Antibody substitutions against a Micromonospora flavin reductase

Target sequence: MSTHGPVLPIWSCDGCGAPWPCATRRRELQAEFVDAPMSLALYMGSQFVRAAEDLTRAPAGTLHRRFLGWLR

Starting Fv: VH: QVQLQQSGAELVKPGASVKLSCKASGYSFTSYLIYWVKQRPGQGLEWIGEINPKNDETNFNEKFKSKATLTVDKSSSTAYMQLSSLTSEDSAVYYCTRPQGLDYWGQGTLVTVSA VL: DIQMTQSPASLSVSVGETVTITCRASENIDDDLAWYQQKQGKSPQLLVYAADLLMDGVPSRFSGSGSGTQYSLKINSLQSEDFGSYYCQHISDKSKTFGGGTKLEIK

A model of the two together, with the target as the first chain:
């Protein structure tokens, strides 16, 4: 079980306090989905939608970059 | 009501050690990190390190690795920071905080190192 | 380690003015930056998280912006309660570096 999960509703990292997904979590997810890039994109897209519902004071474009911009 | 209550001011001699406490209440103590932050009089903020109360894992600013020791007591929901080999450079206010974007800070503990 | 360079170090302004404080990182920090306010004799308070997420209870005259290595905190129409010190902080899985601070004083 990853110790770098999101703390809701602020979406900070449980393990390090950085904005989720932190660098450690990004590496874990890339390794976990190494042969399934579409599945990673769908997973992160679903997290983005959930985060947008919680983080109503965040600009949508920067939130999109945060959740999806690091994907290949 | 989330609260971080820190121990009282300390006046200590150079070369001694001091142990500061930060008692948490109003939330699940083991669910969140505790950070420690230093502020010298009239100066900025410096991150010292953090502890995860669930598993006692720590992470430190390299500058403070040999200066500070972080521990927790789960039964009393209290985090501790011990500062060793004190010098005048260690005279500061020390804060504990729950950092994960939730903005709860202790009131600070003044440590004065004086011969 | 990532260095955070905050400017200006101090600023003397009047109520009603608009202020911009900047923070530059030595490398890309991917919006992993927070802004704090500290009033004299008080603990710091989080204003902005993740570069531009305004915390609950913080007035909308505050805003954070930036990307990459350049970040700003803007205060529109300054109020008397806004005077104090301001700090940026890079927050990553490995580093939690504060900027040097900006003292905002009444002119």

The site combines a loop spanning I10 to P19, a second loop around R57, and helices bearing R26, R27, T62 and R65. Antibody residues are marked VH or VL, and unmarked ones are the target's. Numbering is sequential along each chain. Each mutant is compared with the baseline, the best design so far. However plausible, the structures and binding effects here are computed, not measured.

Does VH G101→P + VL D93→S favour or disfavour binding? Prediction: it strongly disfavours it. In CDR-L3, VL D93 hydrogen-bonds to T24 and forms a salt bridge with R27. Serine gives up that charge, while proline restricts CDR-H3 beside I10 and S12. Either could explain why the mutant cannot be placed reliably.

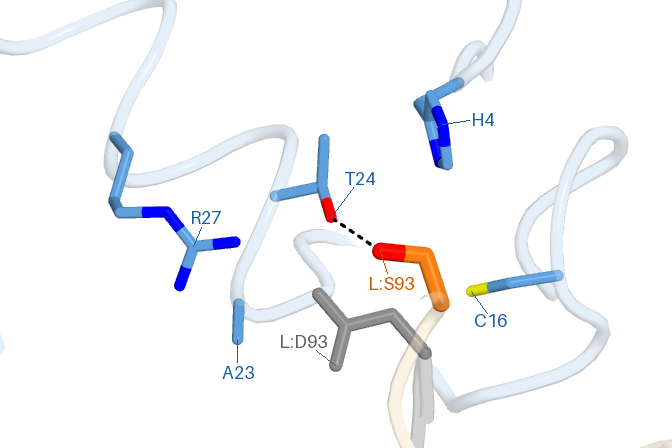
VL D93→S near C16, T24 and R27, with the old side chain gray, the new one orange and target residues blue. The close-ups each come from a single predicted structure, whose polar contacts are dashed; some don't hold up in repeat predictions, and the text doesn't count them.

What verdict would you give VL D32→S + VL D93→R? Prediction: very unfavourable. VL D32 rests against P19, and VL D93 pairs with R27. The mutant's position is uncertain, but an arginine facing R27 would plausibly turn attraction into repulsion.

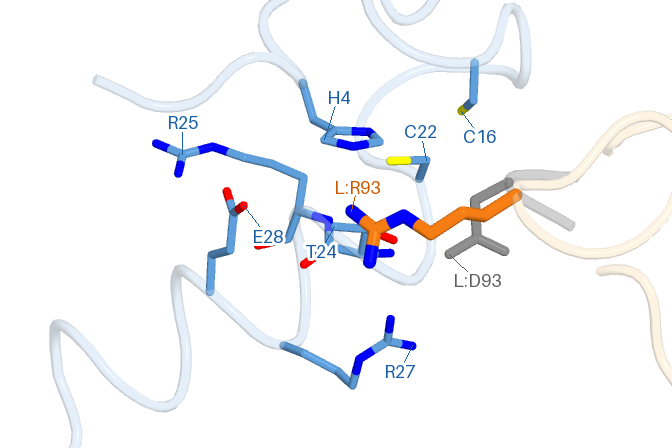
VL D93→R, overlaid on the earlier pose, near T24 and R27.

Would VL D31→G + VL L53→N make a stronger or weaker binder? Prediction: much weaker, with no dependable binding mode. Glycine cannot keep the salt bridge from VL D31 to R65, and asparagine brings a polar amide to where VL L53 nestles against L55, R57 and A58.

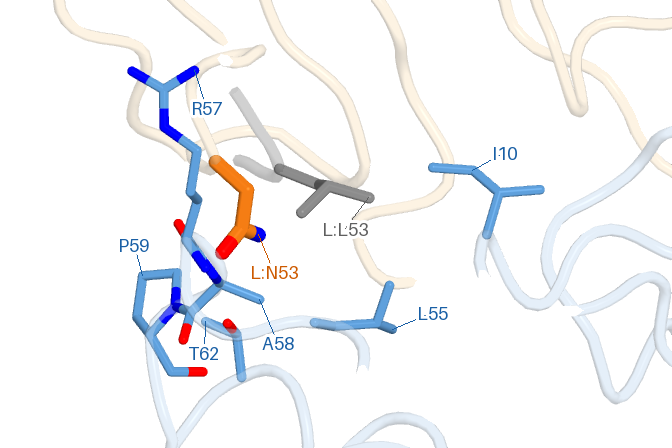
VL L53→N, overlaid on the earlier pose, near L55, R57 and A58.

Is VL D30→G + VL L53→F harmful or helpful to the complex? Prediction: very harmful. VL D30 only grazes R26, whereas phenylalanine enlarges a closely packed CDR-L2 side chain. The resulting model is too uncertain to separate their effects.

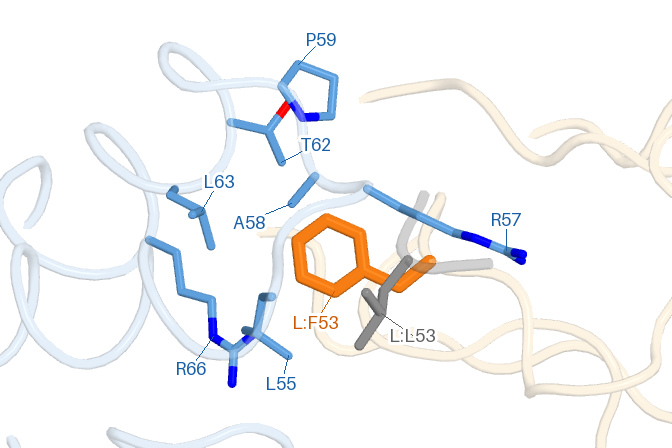
VL L53→F near L55, R57, A58 and P59.

True or false: VL L53→F alone would outperform the baseline. Prediction: false, it falls far short. This substitution is enough to unsettle the complex. Both residues are hydrophobic, so the patch at L55, R57 and A58 probably prefers leucine's size and branching to a flat ring.

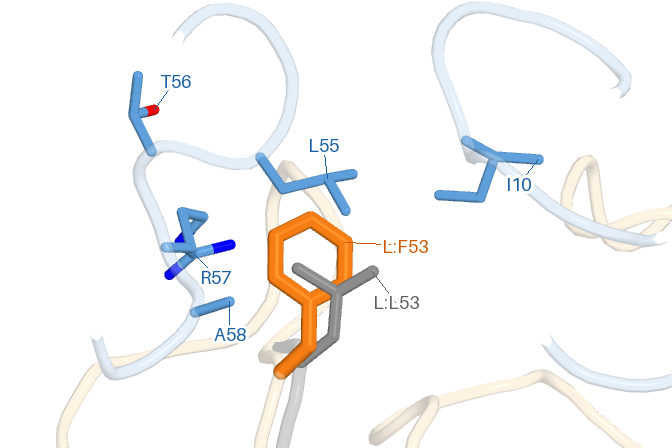
VL L53→F, overlaid on the earlier pose, near I10, L55 and R57.

Comment on how VL L54→W + VL D56→Q affects binding. Prediction: it greatly disfavours binding. Tryptophan lies against R57 as leucine did, but glutamine loses the aspartate's charge and light touch there. The backbone hydrogen bond from VL M55 to R57 also goes, suggesting a disturbed CDR-L2 for which a new salt bridge, VH K54 to D14, cannot compensate.

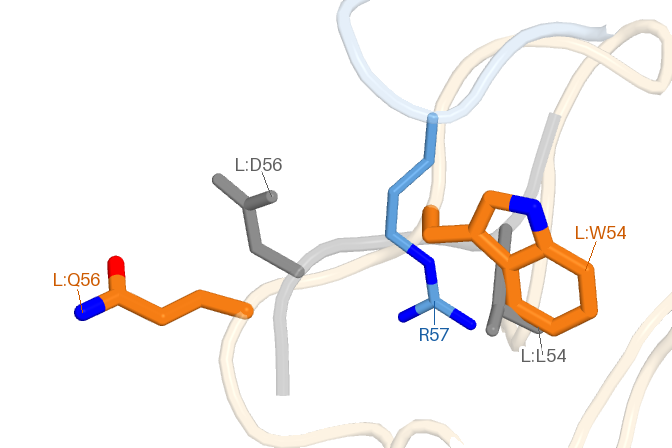
VL L54→W + VL D56→Q beside R57.

What is your verdict on VH L102→M? Prediction: neutral, with binding about level. The CDR-H3 leucine leans on I10, while the more flexible methionine finds no lasting partner. That contact appears dispensable, and the baseline stays.

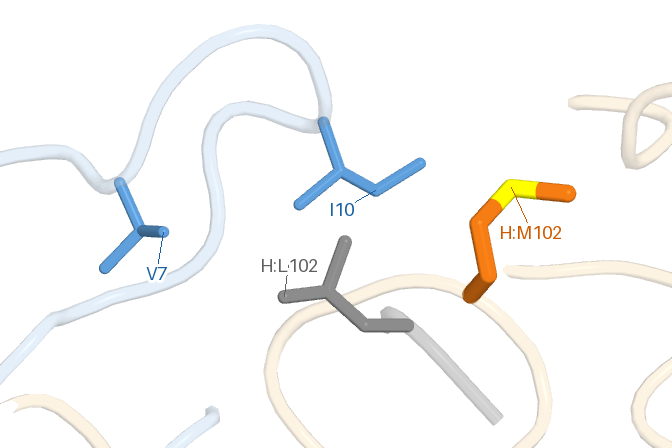
VH L102→M near V7 and I10.

With VL L54→N + VL I91→T, is the binder stronger or weaker? Prediction: far weaker. VL L54 sits against R57, and VL I91 against A18. Making both more polar may strip away useful hydrophobic packing, though the model yields no trustworthy arrangement to inspect.

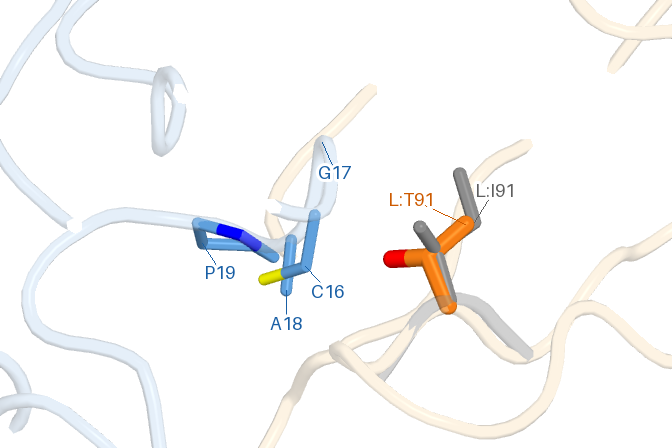
VL I91→T, overlaid on the earlier pose, near G17, A18 and P19.

Does VH T30→K + VL D52→W harm or help the complex? Prediction: it helps, and becomes the baseline. Tryptophan gives up the aspartate's hydrogen bond to T62 but still covers P59 and T62, where a broad ring plausibly buries more surface. VH position 30 has no steady partner before or after, although VH K54 gains a salt bridge with D14. The credit belongs to the pair.

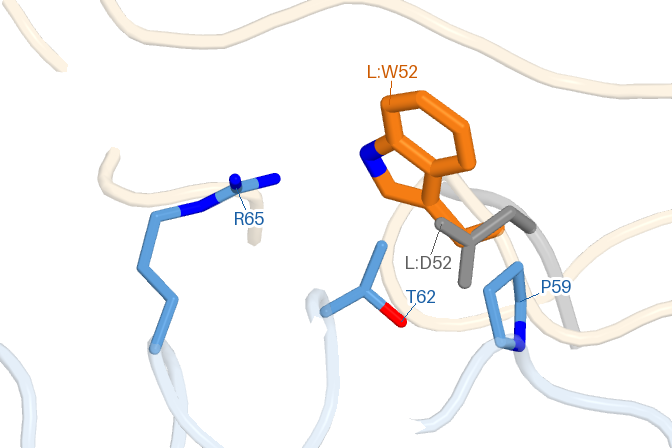
VL D52→W near P59, T62 and R65.

True or false: VL W52→D + VL L53→S would beat the baseline. Prediction: false, by a wide margin. Packing on P59 and T62, and on L55 to A58, disappears. The aspartate now brushes R26 and the serine hydrogen-bonds to it, suggesting that the antibody shifts without this hydrophobic pair.

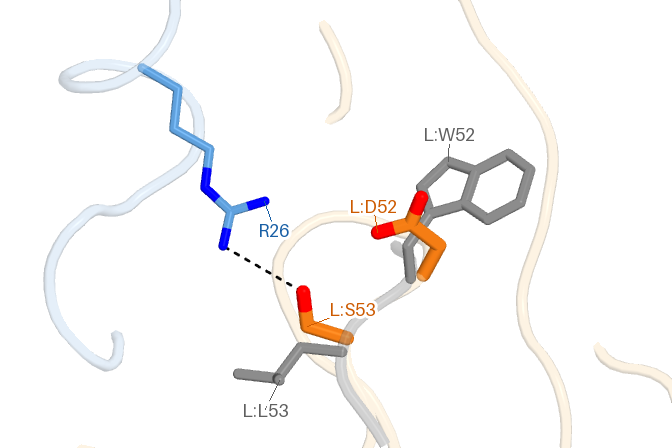
VL W52→D + VL L53→S near R26, with the old binder overlaid on the new pose.

Is binding favoured or disfavoured by VH S31→R + VL A50→T? Prediction: disfavoured. Arginine only skims D14, as serine did. Threonine keeps alanine's contact with P19, but its extra bulk may nudge CDR-L2: VL L53 leaves R57 and A58, and VL M55 loses its backbone bond to R57.

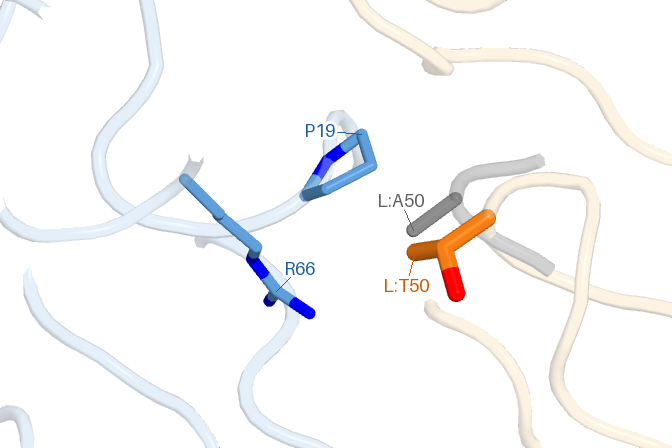
VL A50→T near P19 and R66.

How would you judge VH Y32→L + VL Y49→Q? Prediction: unfavourable; binding drops. The framework residue VL Y49 lies against S12 and P19 and hydrogen-bonds to the backbone of G17 and A18. Glutamine merely grazes I10 and S12, probably lacking the ring's reach and surface. Meanwhile, VH position 32 trades packing on V7 for faint contact with D14.

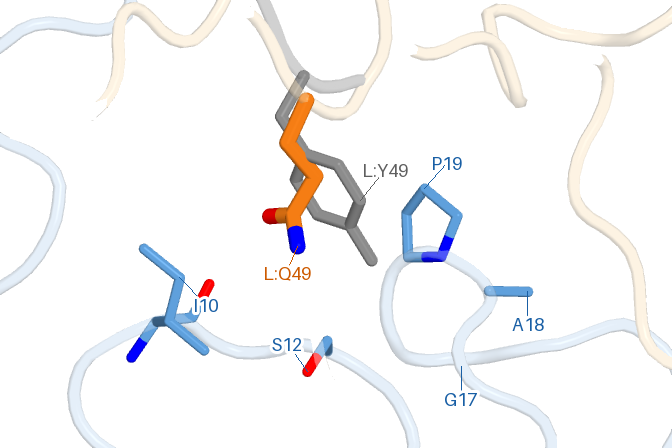
VL Y49→Q near S12, G17, A18 and P19.

Would you call VL Y49→P + VL L53→Y a stronger or weaker binder? Prediction: much weaker. Proline keeps none of VL Y49's contacts, and the new tyrosine leaves leucine's patch, scarcely reaching I10. VH Q100 also loses its bonds to the backbone of C13 and D14, so the disruption seems to spread across both chains.

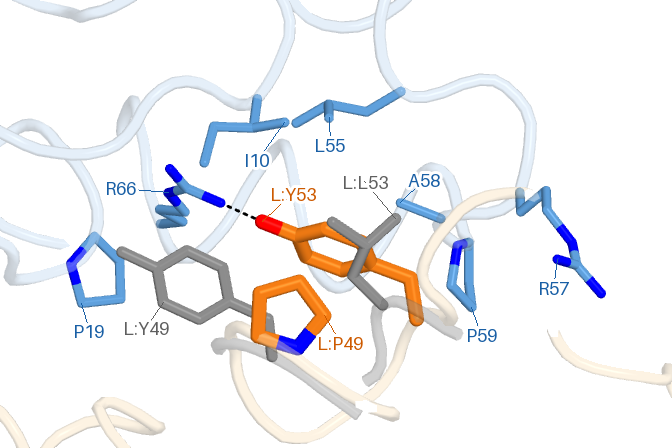
VL Y49→P + VL L53→Y near I10, P19, L55 and R57.

Harmful or helpful: VH F29→S + VL S92→G? Prediction: helpful, and both are carried forward. VH position 29 stays off the target, and VL position 92 remains at the fringe of C16 and A18. Elsewhere, VH Q100 gains a hydrogen bond to D14, VL W52 reaches A58 and VL D93 reaches A23, while VL L53 and VL L54 leave R57. The loops may be resettling, but the contacts offer no clear cause.

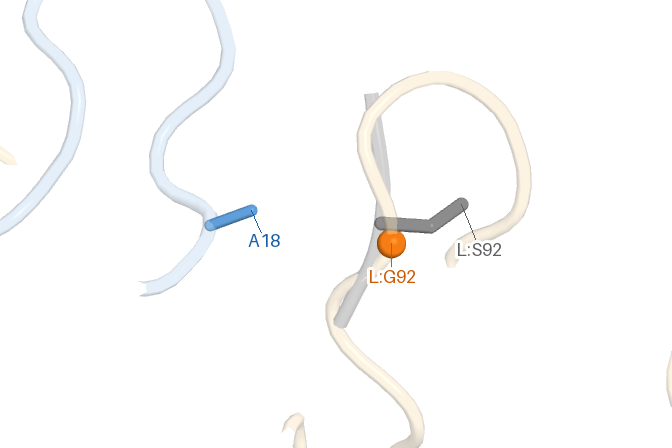
VL S92→G beside A18.

True or false: VL D32→G would outperform the baseline. Prediction: true, and it becomes the new baseline. Contact with P19 fades and VL I91 gains packing on G17, although hydrogen bonds from VH Y35 to C16 and VH Q100 to D14 are lost. Removing a carboxylate from beside nonpolar P19 may spare the cost of burying a charge.

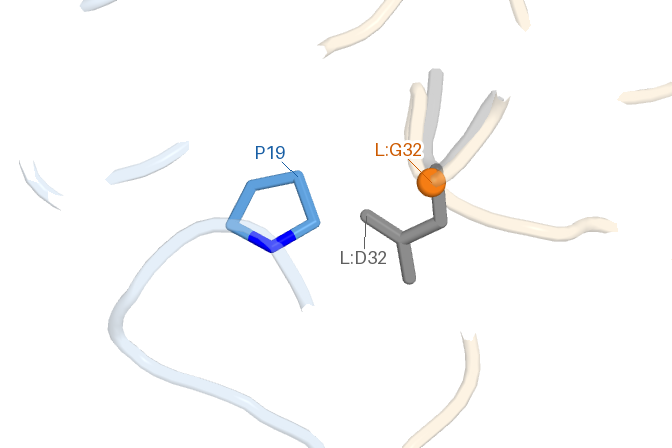
VL D32→G beside P19.

Does VL D31→Y + VL K96→L favour or disfavour binding? Prediction: it heavily disfavours it. Tyrosine meets T62 and hydrogen-bonds to R65, but the salt bridge is gone. Leucine cannot supply lysine's hydrogen bond to the C16 backbone, and VL W52 loses contact with L55 and R57. The added hydrophobic surface seems a poor exchange for these interactions.

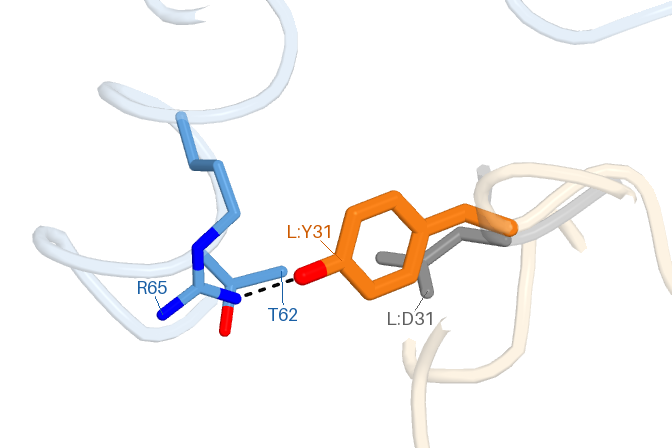
VL D31→Y near T62 and R65.

What verdict does VH N52→Q + VL G32→P earn? Prediction: very unfavourable. In CDR-H2, glutamine bonds to the D14 backbone where asparagine just brushed G15, and proline restores packing on P19. Yet VL W52 withdraws from L55, R57 and A58. Proline's rigidity or glutamine's length may displace the antibody.

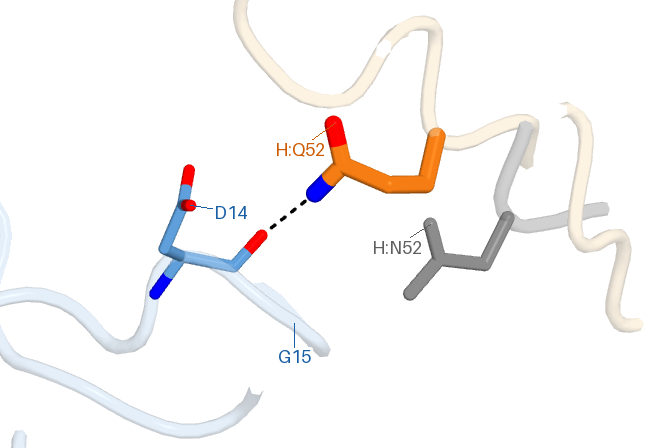
VH N52→Q near D14 and G15.

The best design carries VH F29→S + VH T30→K + VL D32→G + VL D52→W + VL S92→G. It is predicted to bind far better than the starting Fv, with a confidently modelled interface.

Final Fv: VH: QVQLQQSGAELVKPGASVKLSCKASGYSSKSYLIYWVKQRPGQGLEWIGEINPKNDETNFNEKFKSKATLTVDKSSSTAYMQLSSLTSEDSAVYYCTRPQGLDYWGQGTLVTVSA VL: DIQMTQSPASLSVSVGETVTITCRASENIDDGLAWYQQKQGKSPQLLVYAAWLLMDGVPSRFSGSGSGTQYSLKINSLQSEDFGSYYCQHIGDKSKTFGGGTKLEIK

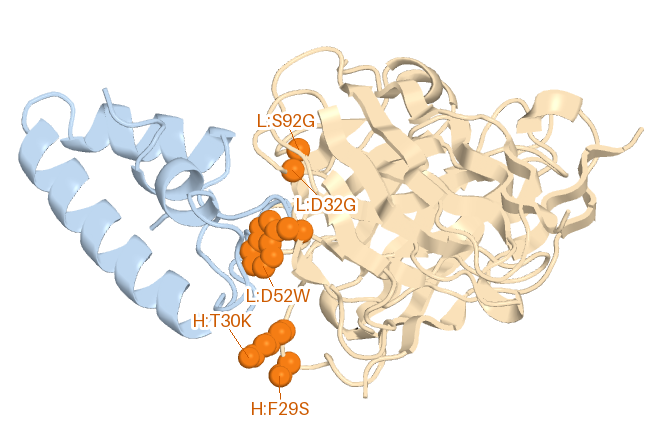
The final complex, with the target pale blue, the antibody pale orange and side chains changed from the start as orange spheres.

For this target, the predictions favour hydrophobic packing flanked by acidic residues. VL W52 spreads a large ring over L55 to T62, beside leucine at VL 53, which ends up against I10. Around P19, they favour tyrosine at VL 49, alanine at VL 50 and glycine at VL 32, with VL I91 covering G17 and A18. Aspartates at VL 30, 31 and 93 meet R26, R65 and R27 respectively. VH Q100 and VL K96 hydrogen-bond to the loop from S12 to C16, and VH K54 pairs with D14.

The clearest thing to avoid is phenylalanine at VL 53. Paired substitutions also caution against tyrosine or polar residues there, replacing VL Y49, removing the charge at VL 31 or 93, and introducing proline near the interface, though none of these is tested alone.